The target was a bacterial colanic acid biosynthesis acetyltransferase.

Target sequence: MQIESPNAPLRHPRAELPSHRPGDPYFRALFWRLLGQWIFRFSFHNWYALRCIILRLCGARLHPSVKIRASARIDRPWNLTMGKLSAVGDKATLNCRSRINVGDFCTISQHSKVYTQADDPLDPDSRLYTAPVNILKDAWVAADVMIMPGVTIGEGVVVGARGMVDRNLPPWTICTGQPSEPRRERPMLRRPEDDNTPRWKGAL

Starting nanobody, numbered sequentially along the chain: QVQLQESGGGLVQPGGSLRLSCAASGSTKGIEIMGWYRQPPGKQREWVATIESDGGTFYADSVKGRFAISRDNAKNTVYLQMNDLKPEDTAVYYCNAMGIIGLSWGQGTQVTVSS

Predicted structure:
């Protein structure tokens, strides 16, 4: 028995979350807007450690092994958390109006956009809502993916290129389409504890 | 934390049916997705079916049309109705639950399809 059709209208599984917009830290926001983002943007392509230091000075909670391309756009570093050996590709956008939490060994590939703020289509006043995004460990977000506010990308998920994610995705599945839905199983990664092999080496 | 208890596994002949249950206890308010996975002998654990908090269901191609996932929100329990079972469905079946607080797995229940 099918409880809900795959063709159901686009709905956010976590719609109706209260608007949650942490206040900007004045001095970190000023530094990021006036200086930090420009140092970040114009850094040499392989200066990953400098970019992480700048983001951490602006309040980001990044493991030192995180690699973020200089062309990535991050509006509020103080709302970003990223675990070890995770990567953000060229021209990806992290819209951190609410928190974006990225686990260990994750890749957000080029041109992908992570939104934590959007218009609520079910609100008759079309008011903005914010909701955090969680990308759990070993997840791989391929190129040109759009991630809507309030979703959790489960552990080990692959989101296929050009996907649009408006729902939580179950762990260890390959998800494709607009909207992205689980299609096939992804083999679980056999990672020894403390293995530091990065997933992003081929993606950067 | 969320604790998961599977039940309903057993031995069944080909073409038979089984109904698996998975009861969630603990901090169940944060559960957003529940699902079933299976590990066939000598193979990696693979996805079988998912049910989301809004009632949406998804199935792997190998079980579509034969298996049905459902939930009882009052009991925080998810079910997997397995019909027309085949020998290749033999596996340890695992329930999981996922939400903002993380991913939890059950201990598994053995399903054996053999004449």

All structures and outcomes described here came from computation rather than measurement.

Carrying Thr50Val and Gly55His in CDR2 and Met98Lys in CDR3, the binder was predicted to interact far more weakly than the starting design, with no reliable pose. Thr50 had rested against target Pro170, and Met98 against target Leu136, Gly154 and Pro171, while Gly55 had no consistent contact. Placing a charge on that nonpolar patch may have been costly, although no substitution was tested alone.

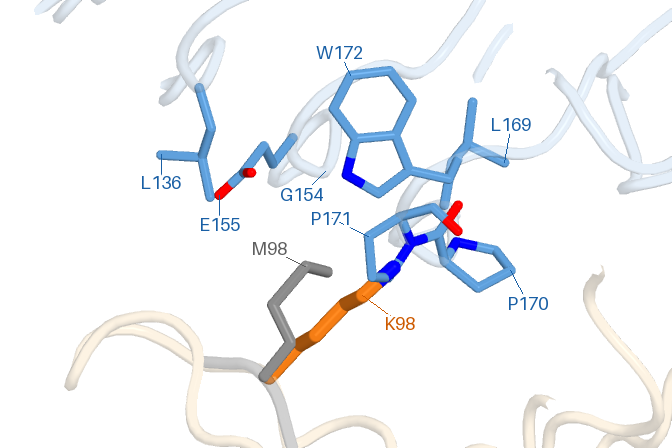
Met98Lys overlaid on the earlier pose near target Leu136, Gly154 and Pro171, with the old side chain gray, the new one orange and target residues blue. These views use one predicted model apiece and draw its polar contacts as dashes; the description keeps to bonds found in a majority of the models.

For Gly55Ser and Ile100Leu, predicted binding moved downward from the starting design. Position 55 still had no consistent contact. In CDR3, Ile100 had grazed target Arg14, Asn134 and Thr152, whereas Leu100 lay against Arg14 alone. The salt bridge from binder Glu52 to target Arg167 also disappeared, which may have contributed to the decline.

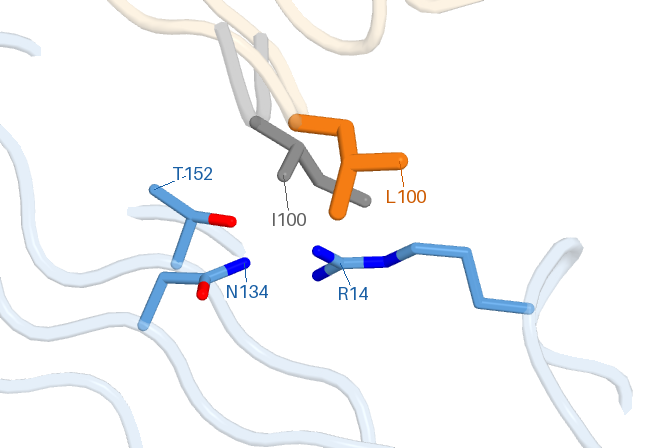
Ile100Leu with target Arg14, Asn134 and Thr152.

The CDR2 variant Thr50Gly/Ile51Lys showed greatly diminished predicted binding and could not be placed with confidence. Glycine removed the side chain that had met target Pro170. Ile51 had no regular target contact, but this position usually faces the nanobody core, where lysine could have disturbed the fold.

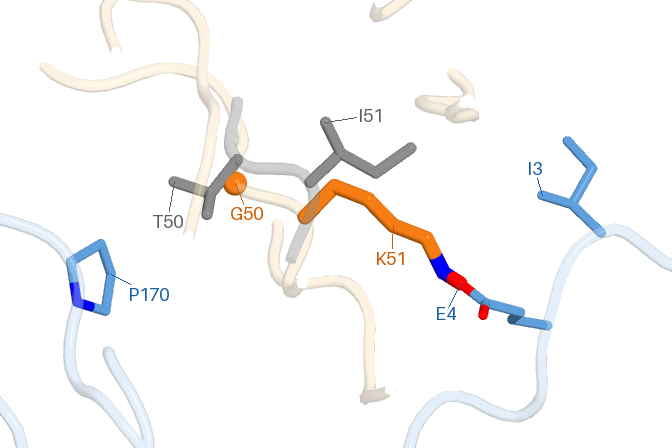
Thr50Gly and Ile51Lys with target Ile3, Glu4 and Pro170.

With Glu32Asn in CDR1 and Gly102Ala in CDR3, the modelled interaction was stronger than that of the starting design. Glu32 had formed a salt bridge with target Arg14 and lain against target Asn168. Asn32 gave up the bridge but added a hydrogen bond to Asn168, a partner well suited to a neutral amide. Position 102 had no consistent contact before or after. The pose shifted, and the backbone of binder Ile100 gained hydrogen bonds to target Asn134 and Thr152, so the benefit may have come partly from reseating CDR3. This variant became the best design so far.

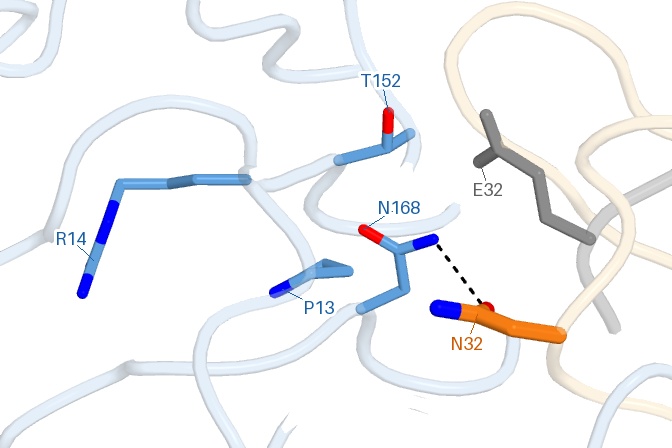
Glu32Asn with target Pro13, Arg14, Thr152 and Asn168.

Asn32Asp and Phe58Tyr moved predicted binding in neither direction appreciably. Asp32 kept the hydrogen bond to target Asn168, though not the packing against it. In CDR2, Tyr58 lay against target Glu181 and Pro182 as phenylalanine had, suggesting that the ring did the work and the hydroxyl added little. The pair was not retained.

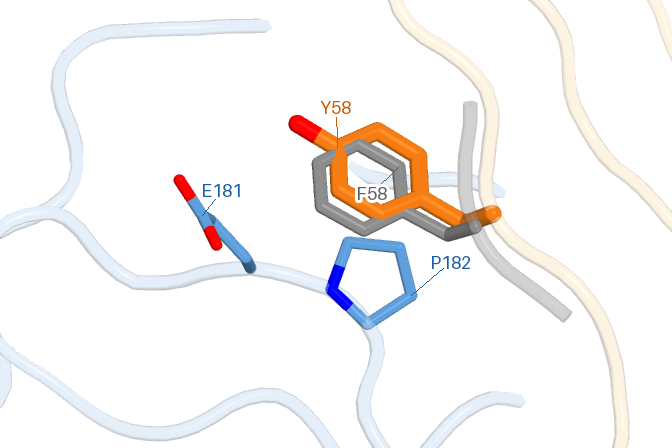
Phe58Tyr with target Glu181 and Pro182.

In the CDR2 variant Glu52Trp/Gly55Arg, computed binding was severely diminished, and no dependable pose emerged. Tryptophan could not reproduce the salt bridge from Glu52 to target Arg167. Arg55 added bulk and positive charge nearby, at a position that had not engaged the target, and may have compounded the loss.

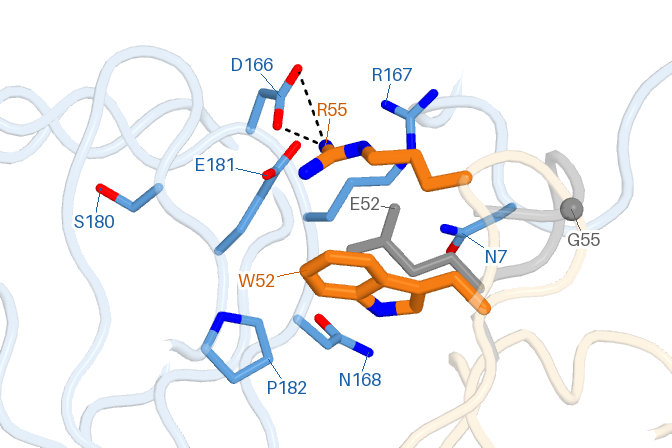
Glu52Trp and Gly55Arg near target Asp166, Arg167, Asn168 and Glu181.

Bearing Tyr59Arg in CDR2 and Asn96Thr in CDR3, the binder was expected to bind more weakly than the best design so far. Neither residue at position 59 made a lasting contact, and Thr96 lost the light touch of Asn96 on target Pro171. The pose moved, and the hydrogen bond from the binder's Ile100 backbone to target Asn134 was lost, suggesting an indirect effect on the seating of CDR3.

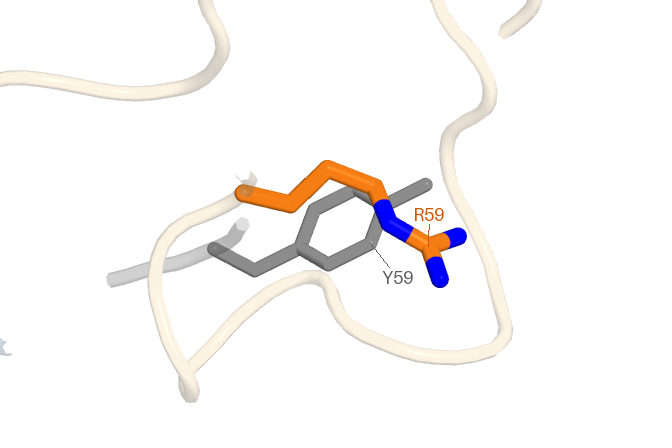
Tyr59Arg, with no target residue close enough to be drawn.

For Lys29Ser in CDR1 with Ile100Ser and Ile101Thr in CDR3, the direction of predicted binding was upward. Position 29 remained without a regular contact. Ile100 had rested on target Leu17, with backbone hydrogen bonds to target Asn134 and Thr152, and Ile101 had rested on Asn134. In a shifted pose, Ser100 only brushed target Asn134, Leu136 and Thr152, and Thr101 only brushed Leu136. These lighter contacts did not explain the gain, although small polar residues may have suited a partly exposed loop. All three substitutions were carried forward.

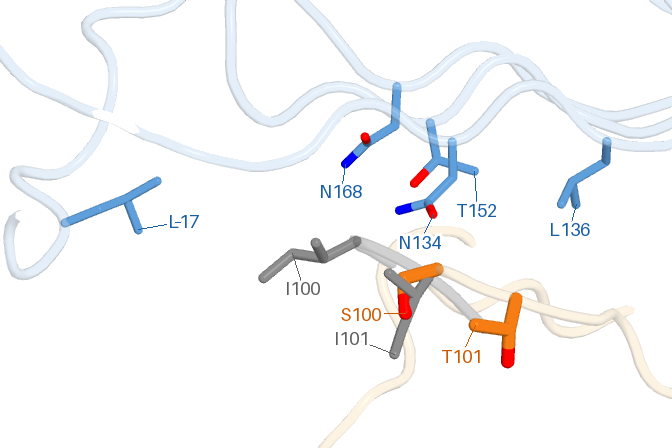
Ile100Ser and Ile101Thr with target Leu17, Asn134, Leu136 and Thr152.

The variant Asp54Asn/Ala102Met had sharply diminished predicted binding and no trustworthy pose. Asp54, in CDR2, had only skimmed target Arg167, and Ala102 had only skimmed target Leu136. Such slight contacts left the size of the loss unexplained, but removing a negative charge near the arginine or crowding the leucine could each have contributed.

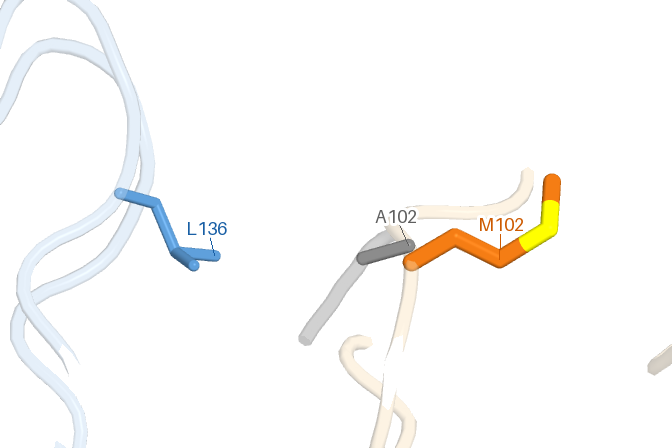
Ala102Met overlaid on the earlier pose beside target Leu136.

Carrying Phe58Lys and Met98Tyr, the binder formed a far weaker predicted interaction than the best design so far and lacked a credible pose. Phe58 had covered target Arg167, Glu181 and Pro182, and lysine replaced its flat ring with a flexible chain charged like the arginine. Met98 had fitted among target Leu136, Thr152, Gly154 and Pro171, a space that may have been too tight for a rigid tyrosine.

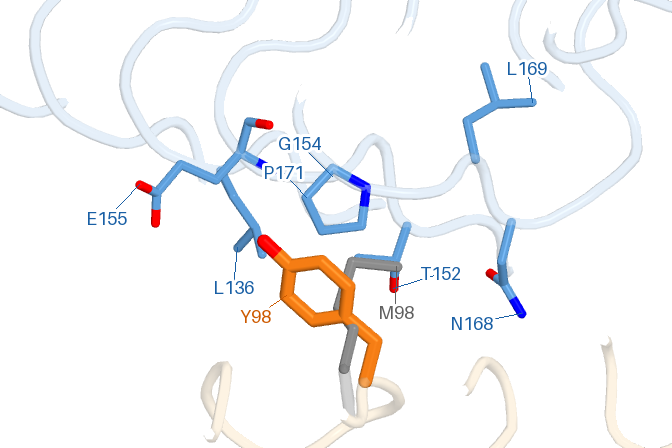
Met98Tyr overlaid on the earlier pose near target Leu136, Thr152, Gly154 and Pro171.

With Met98Leu and Gly99Met in CDR3, predicted binding rose. Leu98 kept the contacts with target Thr152, Gly154 and Pro171 but no longer reached Leu136. Met99 only grazed target Leu136 and Thr152, as glycine had. Leucine may have filled the nonpolar site with less flexibility, or replacing glycine may have steadied the loop; the two effects could not be separated. This variant became the best design so far, and in it the Ser100 backbone was hydrogen-bonded to target Asn134.

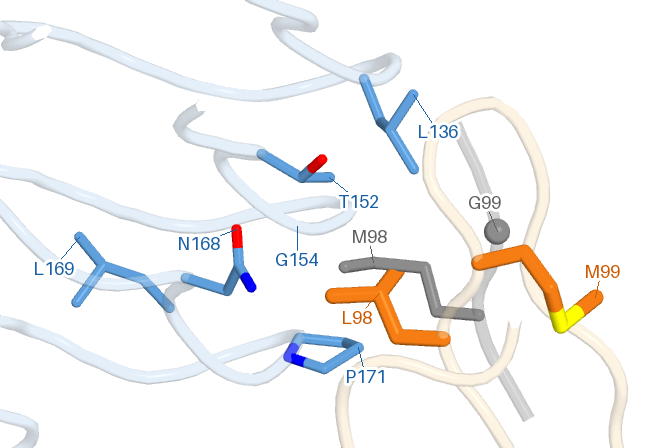
Met98Leu and Gly99Met with target Leu136, Thr152, Gly154 and Pro171.

The CDR1 variant Asn32Gln/Ile33Val roughly preserved predicted binding. The longer Gln32 kept the contact with target Asn168, reached target Pro6 and hydrogen-bonded to target Thr152. The shorter Val33 retained target Asn168 and Pro170 but lost Leu169, and the backbone bond from binder Ser100 to target Asn134 disappeared. Gains and losses apparently offset each other, and the pair was not adopted.

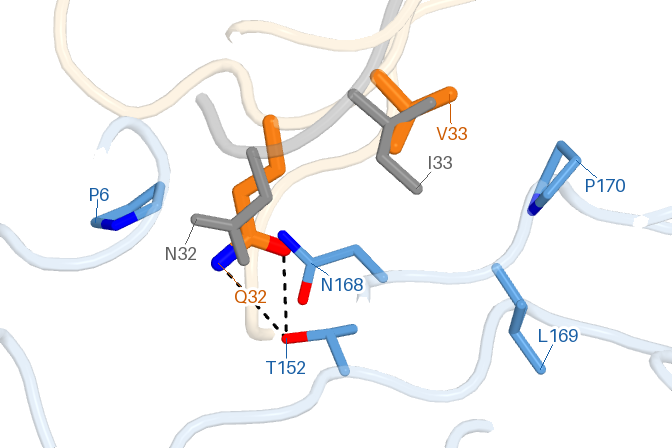
Asn32Gln and Ile33Val with target Pro6, Thr152, Asn168, Leu169 and Pro170.

With Ile33Met and Thr101Ser, the modelled interaction approximately matched that of the best design so far. Met33 covered target Asn168, Leu169 and Pro170 just as isoleucine had, consistent with a site that accepted several aliphatic shapes. Ser101 kept a faint contact with target Leu136 and lost an equally faint one with Asn134. Neither substitution was kept.

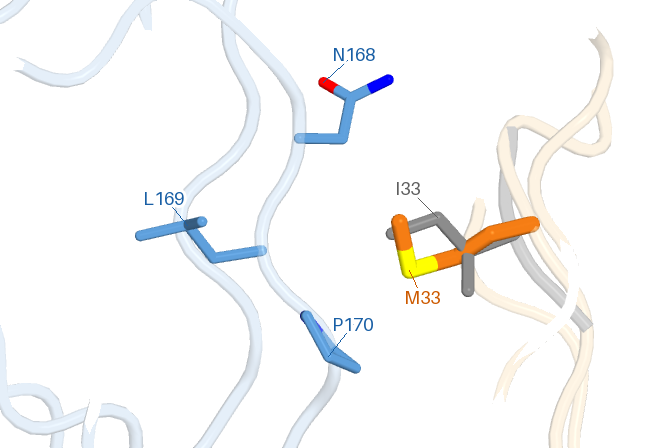
Ile33Met with target Asn168, Leu169 and Pro170.

For Thr50Leu, Ala102Tyr and Leu103His, computed binding fell steeply, leaving no reliable pose. Thr50 had met target Pro170, Ala102 had brushed target Leu136, and Leu103, in CDR3, had lain against target Glu155 and Pro171. Larger residues at 50 and 102 may have crowded the interface, while histidine offered the proline a more polar partner than leucine had.

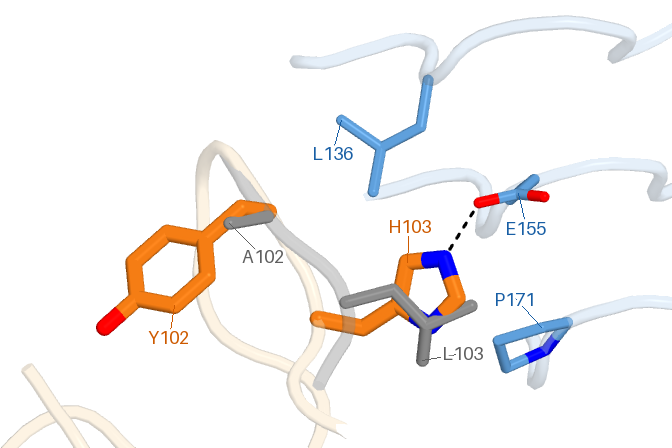
Ala102Tyr and Leu103His with target Leu136, Glu155 and Pro171.

The variant Asn32Leu/Leu98Asn/Ser100Ala showed greatly diminished predicted binding. Leu32 kept the contact with target Asn168 and added target Thr152. Asn98, however, held only target Pro171, losing Thr152 and Gly154, and Ala100 merely grazed the target, without the backbone hydrogen bond to Asn134. A polar amide in the nonpolar site at 98 was a plausible cause, though it was not isolated.

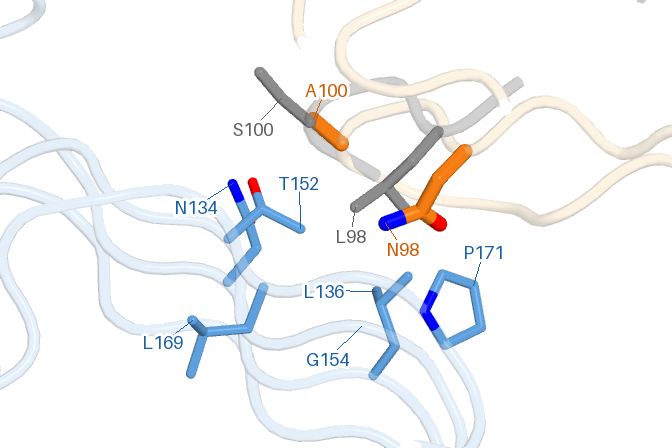
Leu98Asn and Ser100Ala with target Asn134, Thr152, Gly154 and Pro171.

Carrying Glu52Gly and Leu98Gly, the binder was predicted to bind far more weakly than the best design so far and could not be positioned confidently. The substitutions removed both the carboxylate that had paired with target Arg167 and the side chain that had covered target Thr152, Gly154 and Pro171. The glycines may also have loosened CDR2 and CDR3.

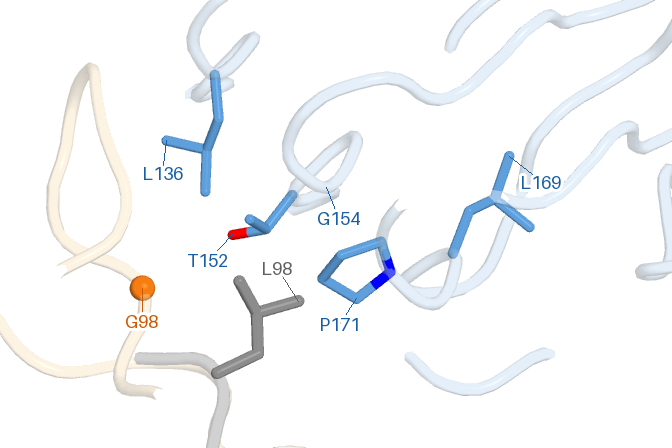
Leu98Gly with target Thr152, Gly154 and Pro171.

For Ile33Trp and Ser100Leu, predicted binding moved sharply downward, with no dependable pose. Ile33 had lain along target Asn168, Leu169 and Pro170, where valine and methionine had been accommodated but tryptophan may have been too large. Leu100 may also have displaced the backbone that had hydrogen-bonded to target Asn134.

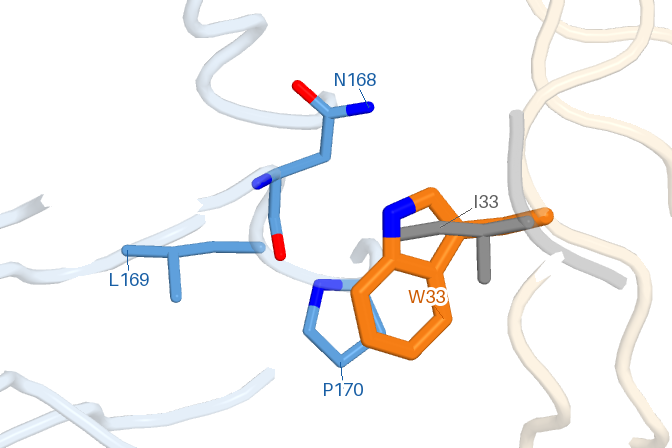
Ile33Trp with target Asn168, Leu169 and Pro170.

The best design overall combined Lys29Ser, Glu32Asn, Met98Leu, Gly99Met, Ile100Ser, Ile101Thr and Gly102Ala. It had a confidently modelled interface and was predicted to bind far better than the starting nanobody.

Final sequence: QVQLQESGGGLVQPGGSLRLSCAASGSTSGINIMGWYRQPPGKQREWVATIESDGGTFYADSVKGRFAISRDNAKNTVYLQMNDLKPEDTAVYYCNALMSTALSWGQGTQVTVSS

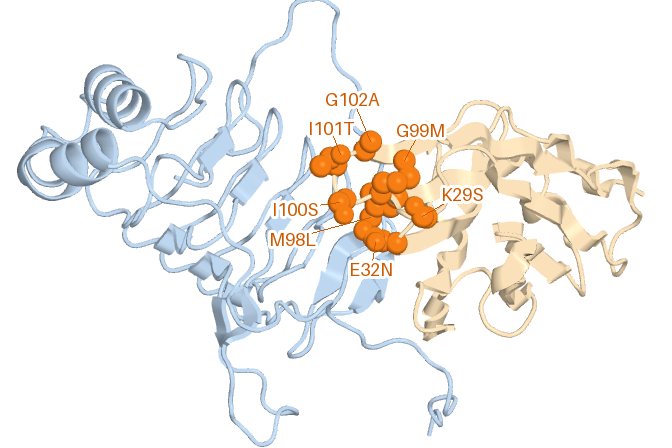
The whole final complex, with the target pale blue, the binder pale orange and side chains that differ from the start as orange spheres.

Taken together, the predictions favored nonpolar coverage of the target loop around Pro170 and Pro171, flanked by polar contacts, although every variant combined substitutions and single-position preferences remained inferences. On the binder, this meant a medium aliphatic residue at 33, threonine at 50, leucine or methionine at 98 and leucine at 103. The models also favored Glu52 opposite target Arg167, an aromatic ring at 58 against target Glu181 and Pro182, and a polar residue at 32 beside target Asn168. Small residues suited binder positions 100 to 102, with the Ser100 backbone bonded to target Asn134.

The binder framework supplied contacts that were never varied: Tyr37 hydrogen-bonded to the backbone of target Pro171, Trp47 lay across target Thr173, Pro182, Arg184 and Glu185, Arg45 and Trp105 met target Met188, and Gln44 met target Arg190. Binder Glu46 sat close to the like-charged target Glu185.

The predictions disfavored variants with a charged, polar, aromatic or absent side chain at binder position 98, tryptophan at 33, leucine at 100, bulk at 102, lysine at 58, or any tested replacement of Thr50, Glu52 or Gly55.